Designing a minibinder against a DUF4783 domain

A tyrosine stood out on the sheet at the heart of this site, with aromatic neighbors beside it and charged residues around the rim. It belonged to our target, a DUF4783 domain-containing protein from Aureispira. None of the binders was ever made or assayed, and all structures and outcomes were computed.

The target sequence was: MKTLLLLLVATTLYGQPDFKSVISAIKAGNTAGIGAYMDANVEVTVGDKDGIYAKSKAISVVSDFFKEHIPSNCSLVHSGAARDEASYYCIGNLSAKGAQYRVYIFFKKVGGTYLIQEMRFEKE

The starting minibinder, 68 residues long, was: MKKEEEKEKKKKKVLKDFKIIVRMFKKHIKEKGFSKEEIEEELLEFLKGNEDYDLFKKFLKFFLKEQQ

This is the structural model for those sequences.
């Protein structure tokens, strides 16, 4: 039991966002999993929707998008860091219901944790 | 001929990525109060490590020259 807890914690010690967990959650259509990495307010751009939402509404907006465009694959393309390492971005490729999207995610360090500030889904 | 068409498609895709990344970073730099001289260095670091970094550098040079 103590050993299992140590193994689970080890993956959170990196000084950068958990890009792979966020990308994996997108691939699975797991908006609750994405929500675990969201700040209290998140800008979401998808289709005709573009706004700054409280976390619960942002999850809802992304969930509604995934209901219309069921993800089948999502892969990490690239990530980058601000010089002070306070902000990161990543770019993903999302396949959803036969369409391709470029996903842009911006993270900011808030209280020692990297939290999503913005998500953008751009149809290719 | 085919090579030139693929090169232009990649350039357009990279330009779209560049514009979106720069816009997201602009929100960040407004909070930091960077000078004009510092903005280029900060954006180059933010864009660093991308396989298309050479294209990003070219776009940034043109963008800053035209805007500033």
């Amino acid at each position: 039991m103590k050993t299992l807890l140590l193994l689970l914690v080890a993956t959170t010690l990196y000084g950068q966002p958990d890009f792979k967990s966020v990308i994996s959650a997108i691939k699975a259509g797991n908006t609750a999993g994405i929500g675990a990495y969201m700040d209290a307010n998140v800008e979401v751009t998808v289709g005709d929707k573009d706004g700054i939402y409280a976390k619960s509404k942002a999850i809802s907006v992304v969930s509604d998008f995934f209901k219309e465009h069921i993800p089948s694959n999502c892969s990490l393309v690239h990530s980058g860091a601000a010089r002070d390492e306070a902000s990161y971005y990543c770019i993903g490729n999302l396949s959803a219901k036969g369409a391709q999207y470029r996903v842009y995610i911006f993270f900011k360090k808030v209280g020692g944790t990297y939290l999503i500030q913005e998500m953008r889904f751009e149809k290719e | 001929m085919k090579k030139e068409e693929e090169k232009e498609k990649k350039k357009k895709k990279v330009l779209k990525d560049f514009k979106i990344i720069v816009r997201m970073f602009k929100k960040h730099i407004k909070e930091k109060g960077f000078s004009k001289e510092e903005i280029e260095e900060e954006l180059l670091e933010f864009l660093k490590g991308n396989e298309d970094y050479d294209l990003f550098k070219k776009f940034l040079k043109f963008f800053l020259k035209e805007q500033q």

The binder's first helix lay across the sheet, setting Ile21 against that tyrosine, target Tyr89, and Met24 against target Tyr104 and Phe106. Its second helix ran past the target loop bearing Arg83. Each variant was built on the best design so far, the reference, and compared with it.

The first variant, Asp17→Tyr with Glu31→Ala, ranked lower. On the first helix, Asp17 had formed a salt bridge with target Arg102 and a hydrogen bond with target Tyr104. Tyrosine gave up both, leaning on Arg102 and bonding to target Glu124. Alanine in the binder's loop removed a salt bridge to target Lys108, so either lost charge pair could have mattered.

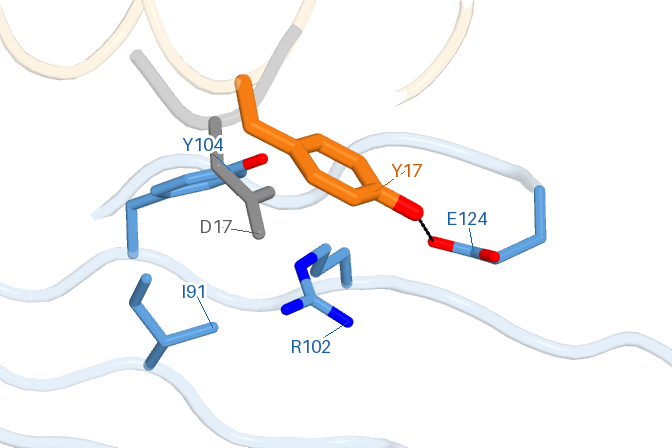
Asp17→Tyr, with the old side chain gray, the new one orange, and target Ile91, Arg102, Tyr104 and Glu124 blue. Here and below, any dashes link polar atoms that lie close in one sampled model; some don't hold up in repeat predictions, and the text doesn't count them.

Lys27→Glu with Lys48→Trp was predicted to weaken binding. Lys27, on the first helix, had paired with target Glu43 and Glu118, and reversing its charge probably turned attraction into repulsion. Loop residue 48 had only grazed target His78, and tryptophan there found no lasting partner.

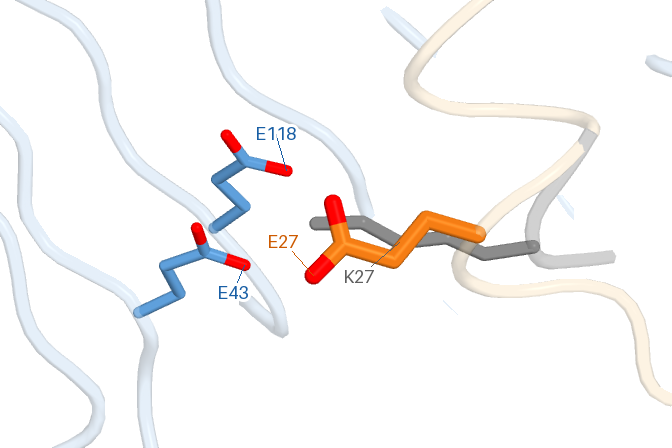
Lys27→Glu beside target Glu43 and Glu118.

Leu44→Glu with Asn50→Arg gave a predicted loss. The arginine, in the loop after the second helix, kept asparagine's contact with target His78 but brought positive charge near target Arg102. Position 44 had no steady target contact in either form, though replacing its leucine with a charge may have disturbed the binder's fold.

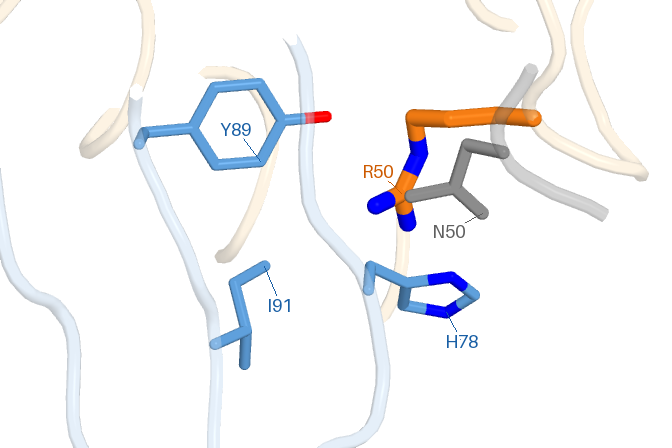
Asn50→Arg near target His78, Tyr89 and Ile91.

With Lys32→Arg, Glu42→Pro and Gly49→Ala, the modelled interaction got weaker. Loop residue 32 lost its salt bridge to target Asp84, residue 42 lost one to target Arg83, and loop residue 49 no longer brushed target His78. The binder also shifted, perhaps because proline, which lacks a backbone amide hydrogen, distorted the second helix.

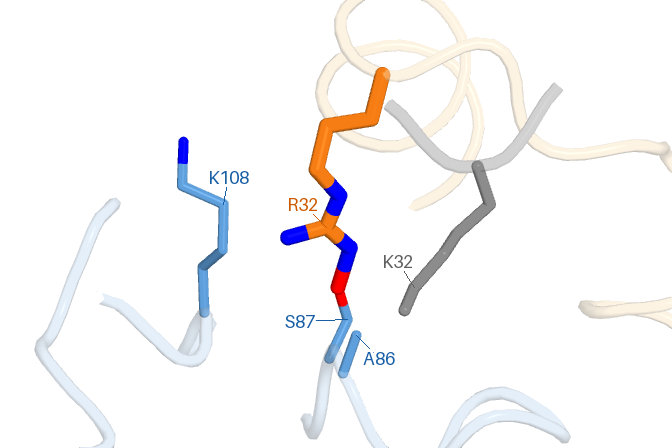
Lys32→Arg near target Ala86, Ser87 and Lys108, with the old binder laid onto the new pose.

Lys13→Gln, Glu41→Asp and Gly49→Ser together ranked lower. On the first helix, glutamine traded a salt bridge with target Glu124 for a hydrogen bond to target Tyr104. Aspartate preserved the second helix's pairing with target Arg83, while binder residues 49 and 50 both lost touch with target His78. No single cause could be isolated.

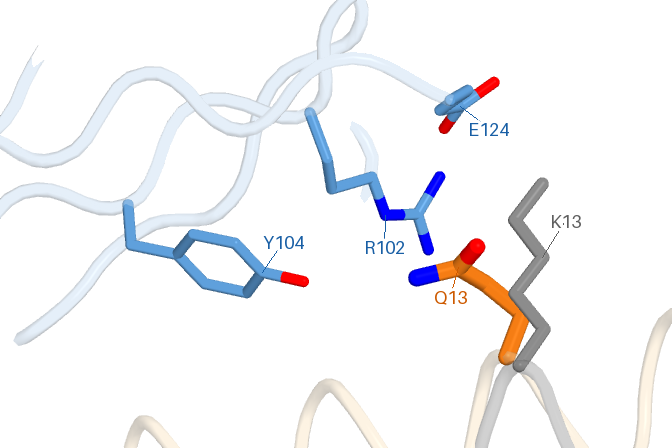
Lys13→Gln among target Arg102, Tyr104 and Glu124.

Phe46→Met with Leu47→Phe gave a predicted gain and became the reference. On the second helix, methionine retained the old ring's contacts with target Ala81, Ala82, Tyr88 and Tyr89. Phe47 settled against Tyr89, which leucine had scarcely reached, and binder Phe25 took over the contact with target Phe106. A flexible chain beside a new ring may have fitted this nonpolar patch better, though neither mutation was tried alone.

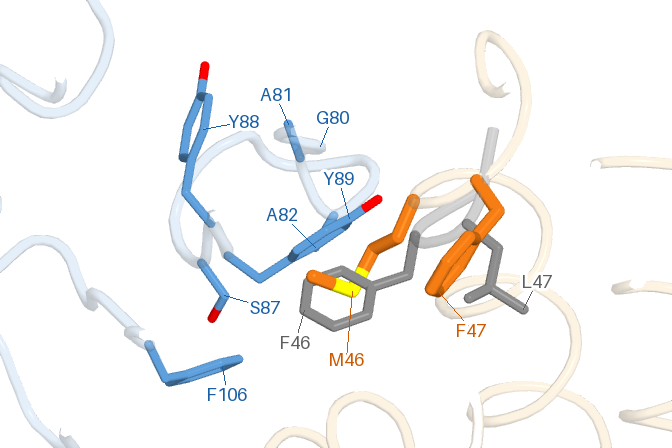
Phe46→Met and Leu47→Phe with target Ala81, Ala82, Tyr88, Tyr89 and Phe106.

For Met24→Val with Met46→Asp, predicted affinity was far lower. Met24 had spanned target Tyr104, Ile105, Phe106 and Glu118, whereas the shorter valine reached only Phe106. Aspartate at 46 replaced broad nonpolar contact with a hydrogen bond to target Tyr89. Together they probably hollowed out the hydrophobic center and put a charge where shedding water was costly.

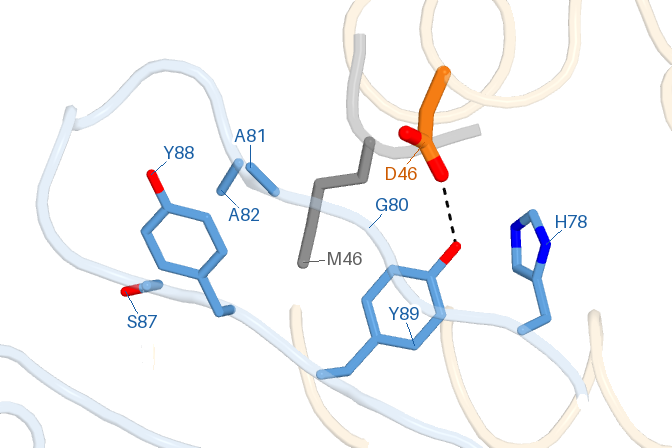
Met46→Asp with target Ala81, Ala82, Tyr88 and Tyr89.

Ile20→Arg with Glu45→Lys ranked lower. On the first helix, arginine kept isoleucine's contacts and added a salt bridge to target Glu122, but it also sat close to target Arg120. On the second, lysine lay against target Arg83 as glutamate had. Both mutations put positive charge beside an arginine, which plausibly outweighed the new pairing.

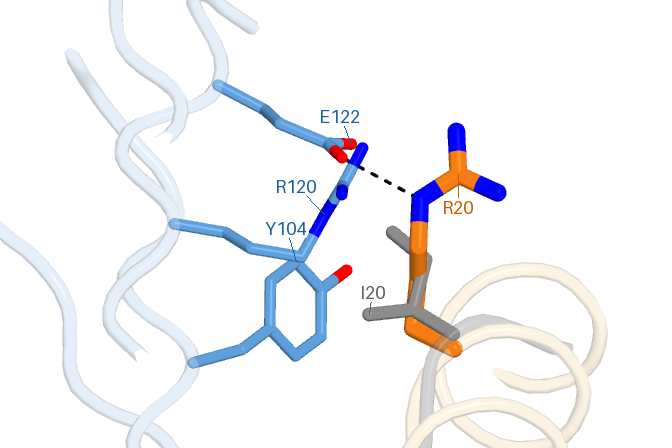
Ile20→Arg beside target Tyr104, Arg120 and Glu122.

His28→Phe, Glu42→Asn and Asn50→Arg were predicted to strengthen binding, and all three passed into the reference. Near the end of the first helix, phenylalanine gave up histidine's hydrogen bonds to target Lys108 and Glu118 and nestled among target Ala86, Ser87, Phe106 and Lys108. Asn42 kept a hydrogen bond to the backbone of target Arg83 while removing a negative charge near target Asp84. Arg50 hydrogen-bonded to target His78 and Tyr89, which asparagine had only skimmed. Any of these might have helped, and Arg50's earlier appearance in a lower-ranked variant suggested that its companions mattered.

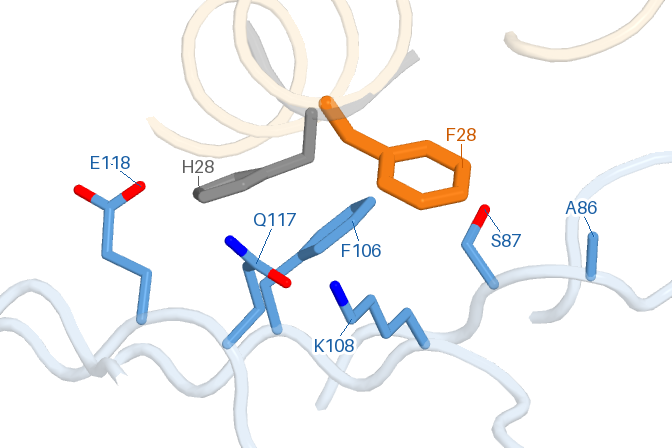
His28→Phe among target Ala86, Ser87, Phe106, Lys108 and Glu118.

Glu45→Ser with Lys57→Leu brought a predicted loss. Serine stayed against target Ala82 and Arg83 and added a hydrogen bond to the backbone of Ala81. However, binder Met46 slipped from target Ser87 and Tyr88, and binder Phe47 from target Tyr89, perhaps too high a price. Residue 57, on the third helix, remained outside the interface.

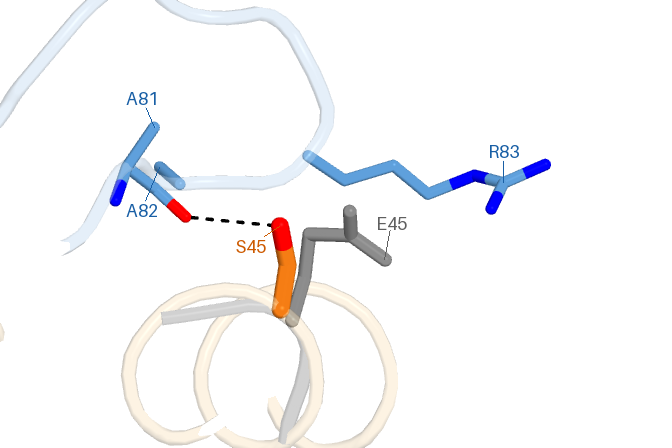
Glu45→Ser beside target Ala81, Ala82 and Arg83.

Lys13→Gln, Glu45→Ser and Phe59→Leu ranked far lower. Glutamine again surrendered the salt bridge to target Glu124, and serine bonded to the backbone of target Ala81 and Arg83. Binder Ile21 parted from target Ile91, and binder Phe47 from target Tyr89. Residue 59, on the third helix, had no steady target contact, so any effect it had was presumably indirect.

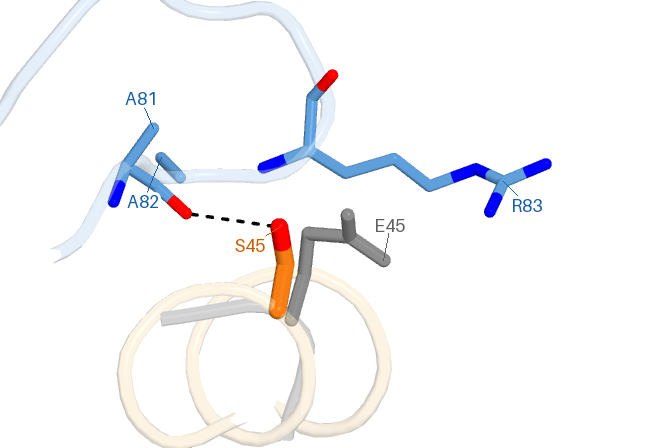
Glu45→Ser in this variant, with target Ala81, Ala82 and Arg83.

Lys2→Ser with Lys13→Gln left predicted affinity about the same, and the reference stood. Residue 2, at the start of the first helix, did not engage the target. Glutamine lost the pairing with target Glu124 but removed a like charge beside target Arg102 and bonded to target Tyr104, effects that may have cancelled.

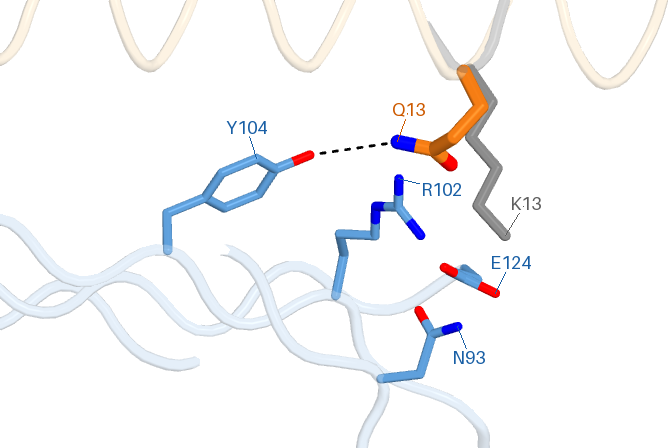
Lys13→Gln with target Asn93, Arg102, Tyr104 and Glu124.

Ile20→Val with Ile29→Asn ranked about level and was not kept. Valine held on to target Tyr104 but no longer reached target Arg120 or Glu122. Farther along the first helix, asparagine hydrogen-bonded to target Ser87 and Lys108, where isoleucine had lacked a partner. One mutation may have offset the other.

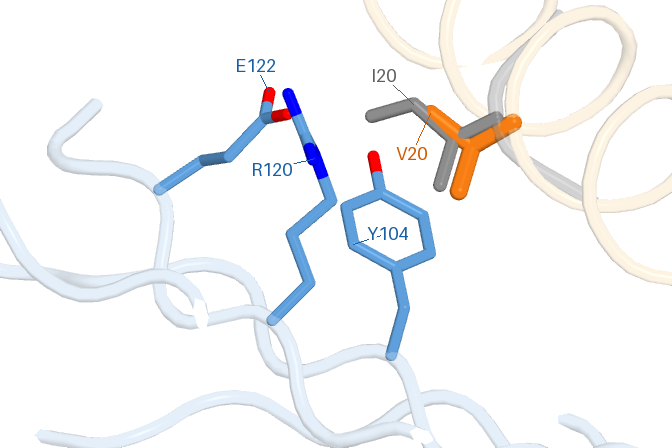
Ile20→Val beside target Tyr104, Arg120 and Glu122.

With Lys13→Gln and Glu41→Leu, the modelled interaction was essentially unchanged, and the reference stayed. Glutamine again exchanged target Glu124 for Tyr104. Leucine rested against target Arg83 in place of a salt bridge, suggesting that this charge pair was replaceable.

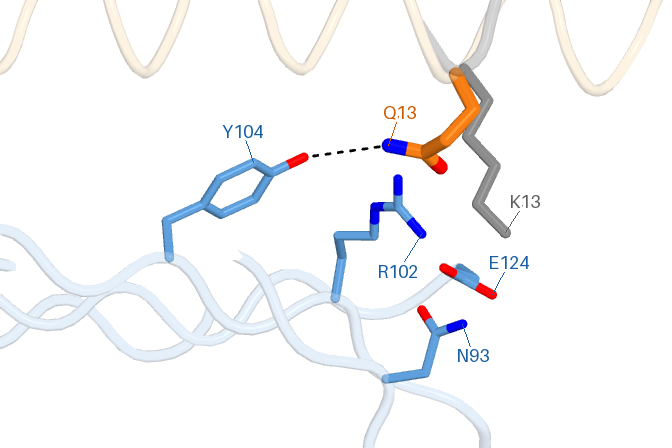
Lys13→Gln in this variant, near target Asn93, Arg102, Tyr104 and Glu124.

Lys3→Glu, Lys13→Gln and Phe59→Leu produced a large predicted loss. Residue 3, early in the first helix, and residue 59 stayed off the interface, while glutamine retained only its contact with target Arg102. Binder Ile21 and Phe47 again parted from target Ile91 and Tyr89, and binder Arg50 lost its hydrogen bond to target His78. Since Lys13→Gln had been tolerated elsewhere, suspicion fell on Phe59→Leu, as the ring may have braced the binding helices from behind.

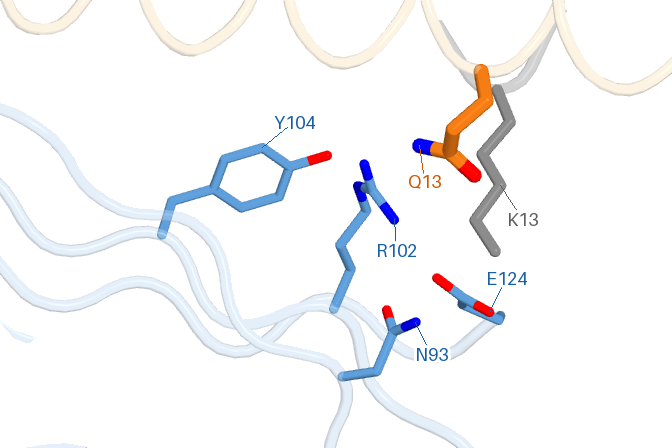
Lys13→Gln alongside target Asn93, Arg102, Tyr104 and Glu124.

Ile20→Val with Met46→Trp was predicted to weaken binding greatly. Met46 had fitted among target Ala81, Ala82, Ser87, Tyr88, Tyr89 and Phe106. The binder now adopted a different pose, with tryptophan on target Val77, His78 and Ile91, and valine hardly reaching target Tyr104 or Glu122. The bulky indole was probably too large for methionine's place.

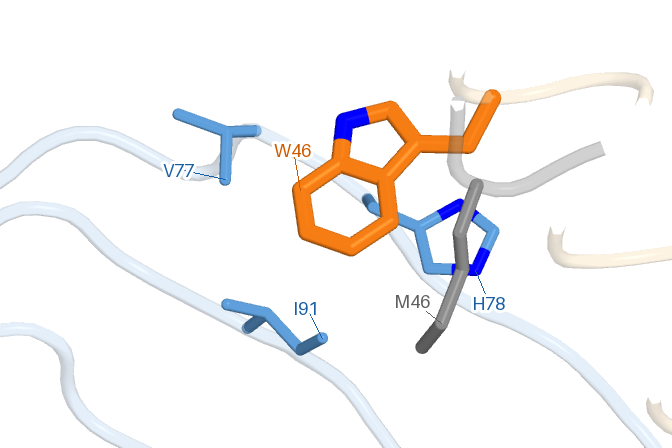
Met46→Trp near target Val77, His78 and Ile91, with the old binder laid onto the new pose.

Phe28→His, Asn42→Glu and Met46→Phe, all returns to starting residues, ranked lower. Histidine left target Ala86 and Ser87 and regained its hydrogen bonds, glutamate formed a salt bridge with target Arg83, and phenylalanine covered methionine's patch plus target Gly80. These contacts did not readily explain the outcome.

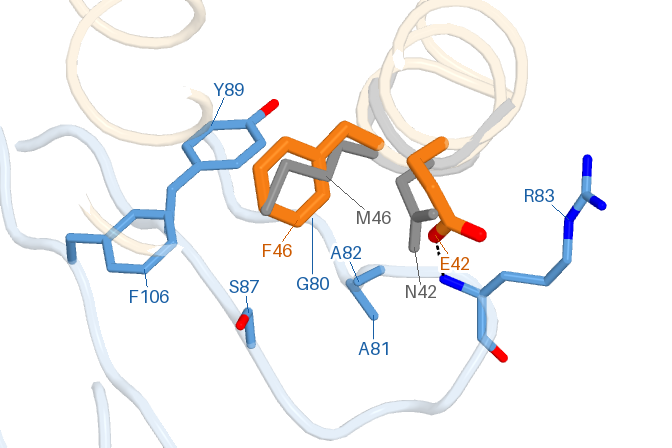
Met46→Phe and Asn42→Glu with target Gly80, Ala81, Arg83, Tyr89 and Phe106.

For Asn42→Tyr with Arg50→Ser, the modelled interaction got much weaker. The short serine lost arginine's hydrogen bonds to target His78 and Tyr89. Tyrosine kept a backbone link to target Arg83 and reached on to Asp84, while binder Met46 withdrew from target Ala81, Ala82 and Ser87. Lost anchoring, added bulk at the target's loop, or both could have been responsible.

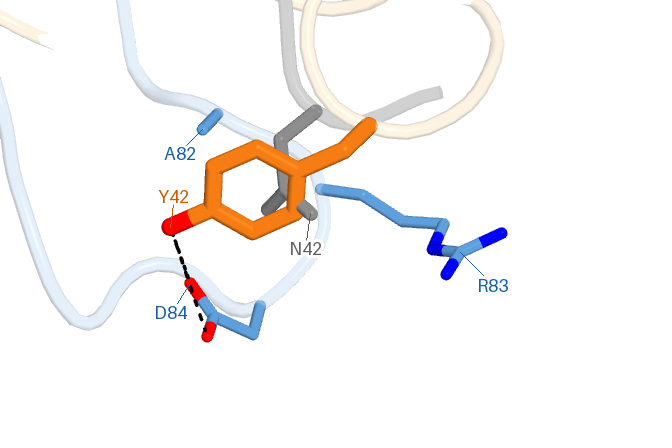
Asn42→Tyr beside target Ala82, Arg83 and Asp84.

The best design overall carried His28→Phe, Glu42→Asn, Phe46→Met, Leu47→Phe and Asn50→Arg. It ranked far higher than the start, and its interface was predicted with confidence.

Its sequence was: MKKEEEKEKKKKKVLKDFKIIVRMFKKFIKEKGFSKEEIEENLLEMFKGREDYDLFKKFLKFFLKEQQ

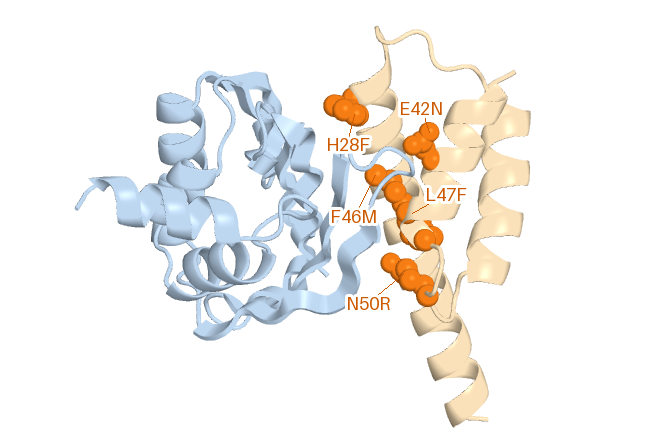
The whole final complex, with the target pale blue, the binder pale orange, and side chains that differ from the start as orange spheres.

What, then, did this target want? The predictions favored a hydrophobic center over target Tyr89, Tyr104 and Phe106, supplied by binder Ile20 and Ile21, long, flexible methionines at 24 and 46, and phenylalanines at 25, 28 and 47. Around it they favored matched polar groups: an acid at binder 17 for target Arg102, a base at 27 for target Glu43 and Glu118, a small neutral amide at 42 for the backbone of target Arg83, and an arginine at 50 reaching target His78 and Tyr89. Binder positions 13 and 41 appeared more forgiving.

Because mutations always came in groups, each of these preferences remained an inference. With that caution, the predictions argued against shortening binder residue 24, putting a charge or a very large ring at 46, placing proline in the second helix, and adding like charges opposite the target's rim. They also favored keeping binder Phe59, which seemed to support the interface without being part of it.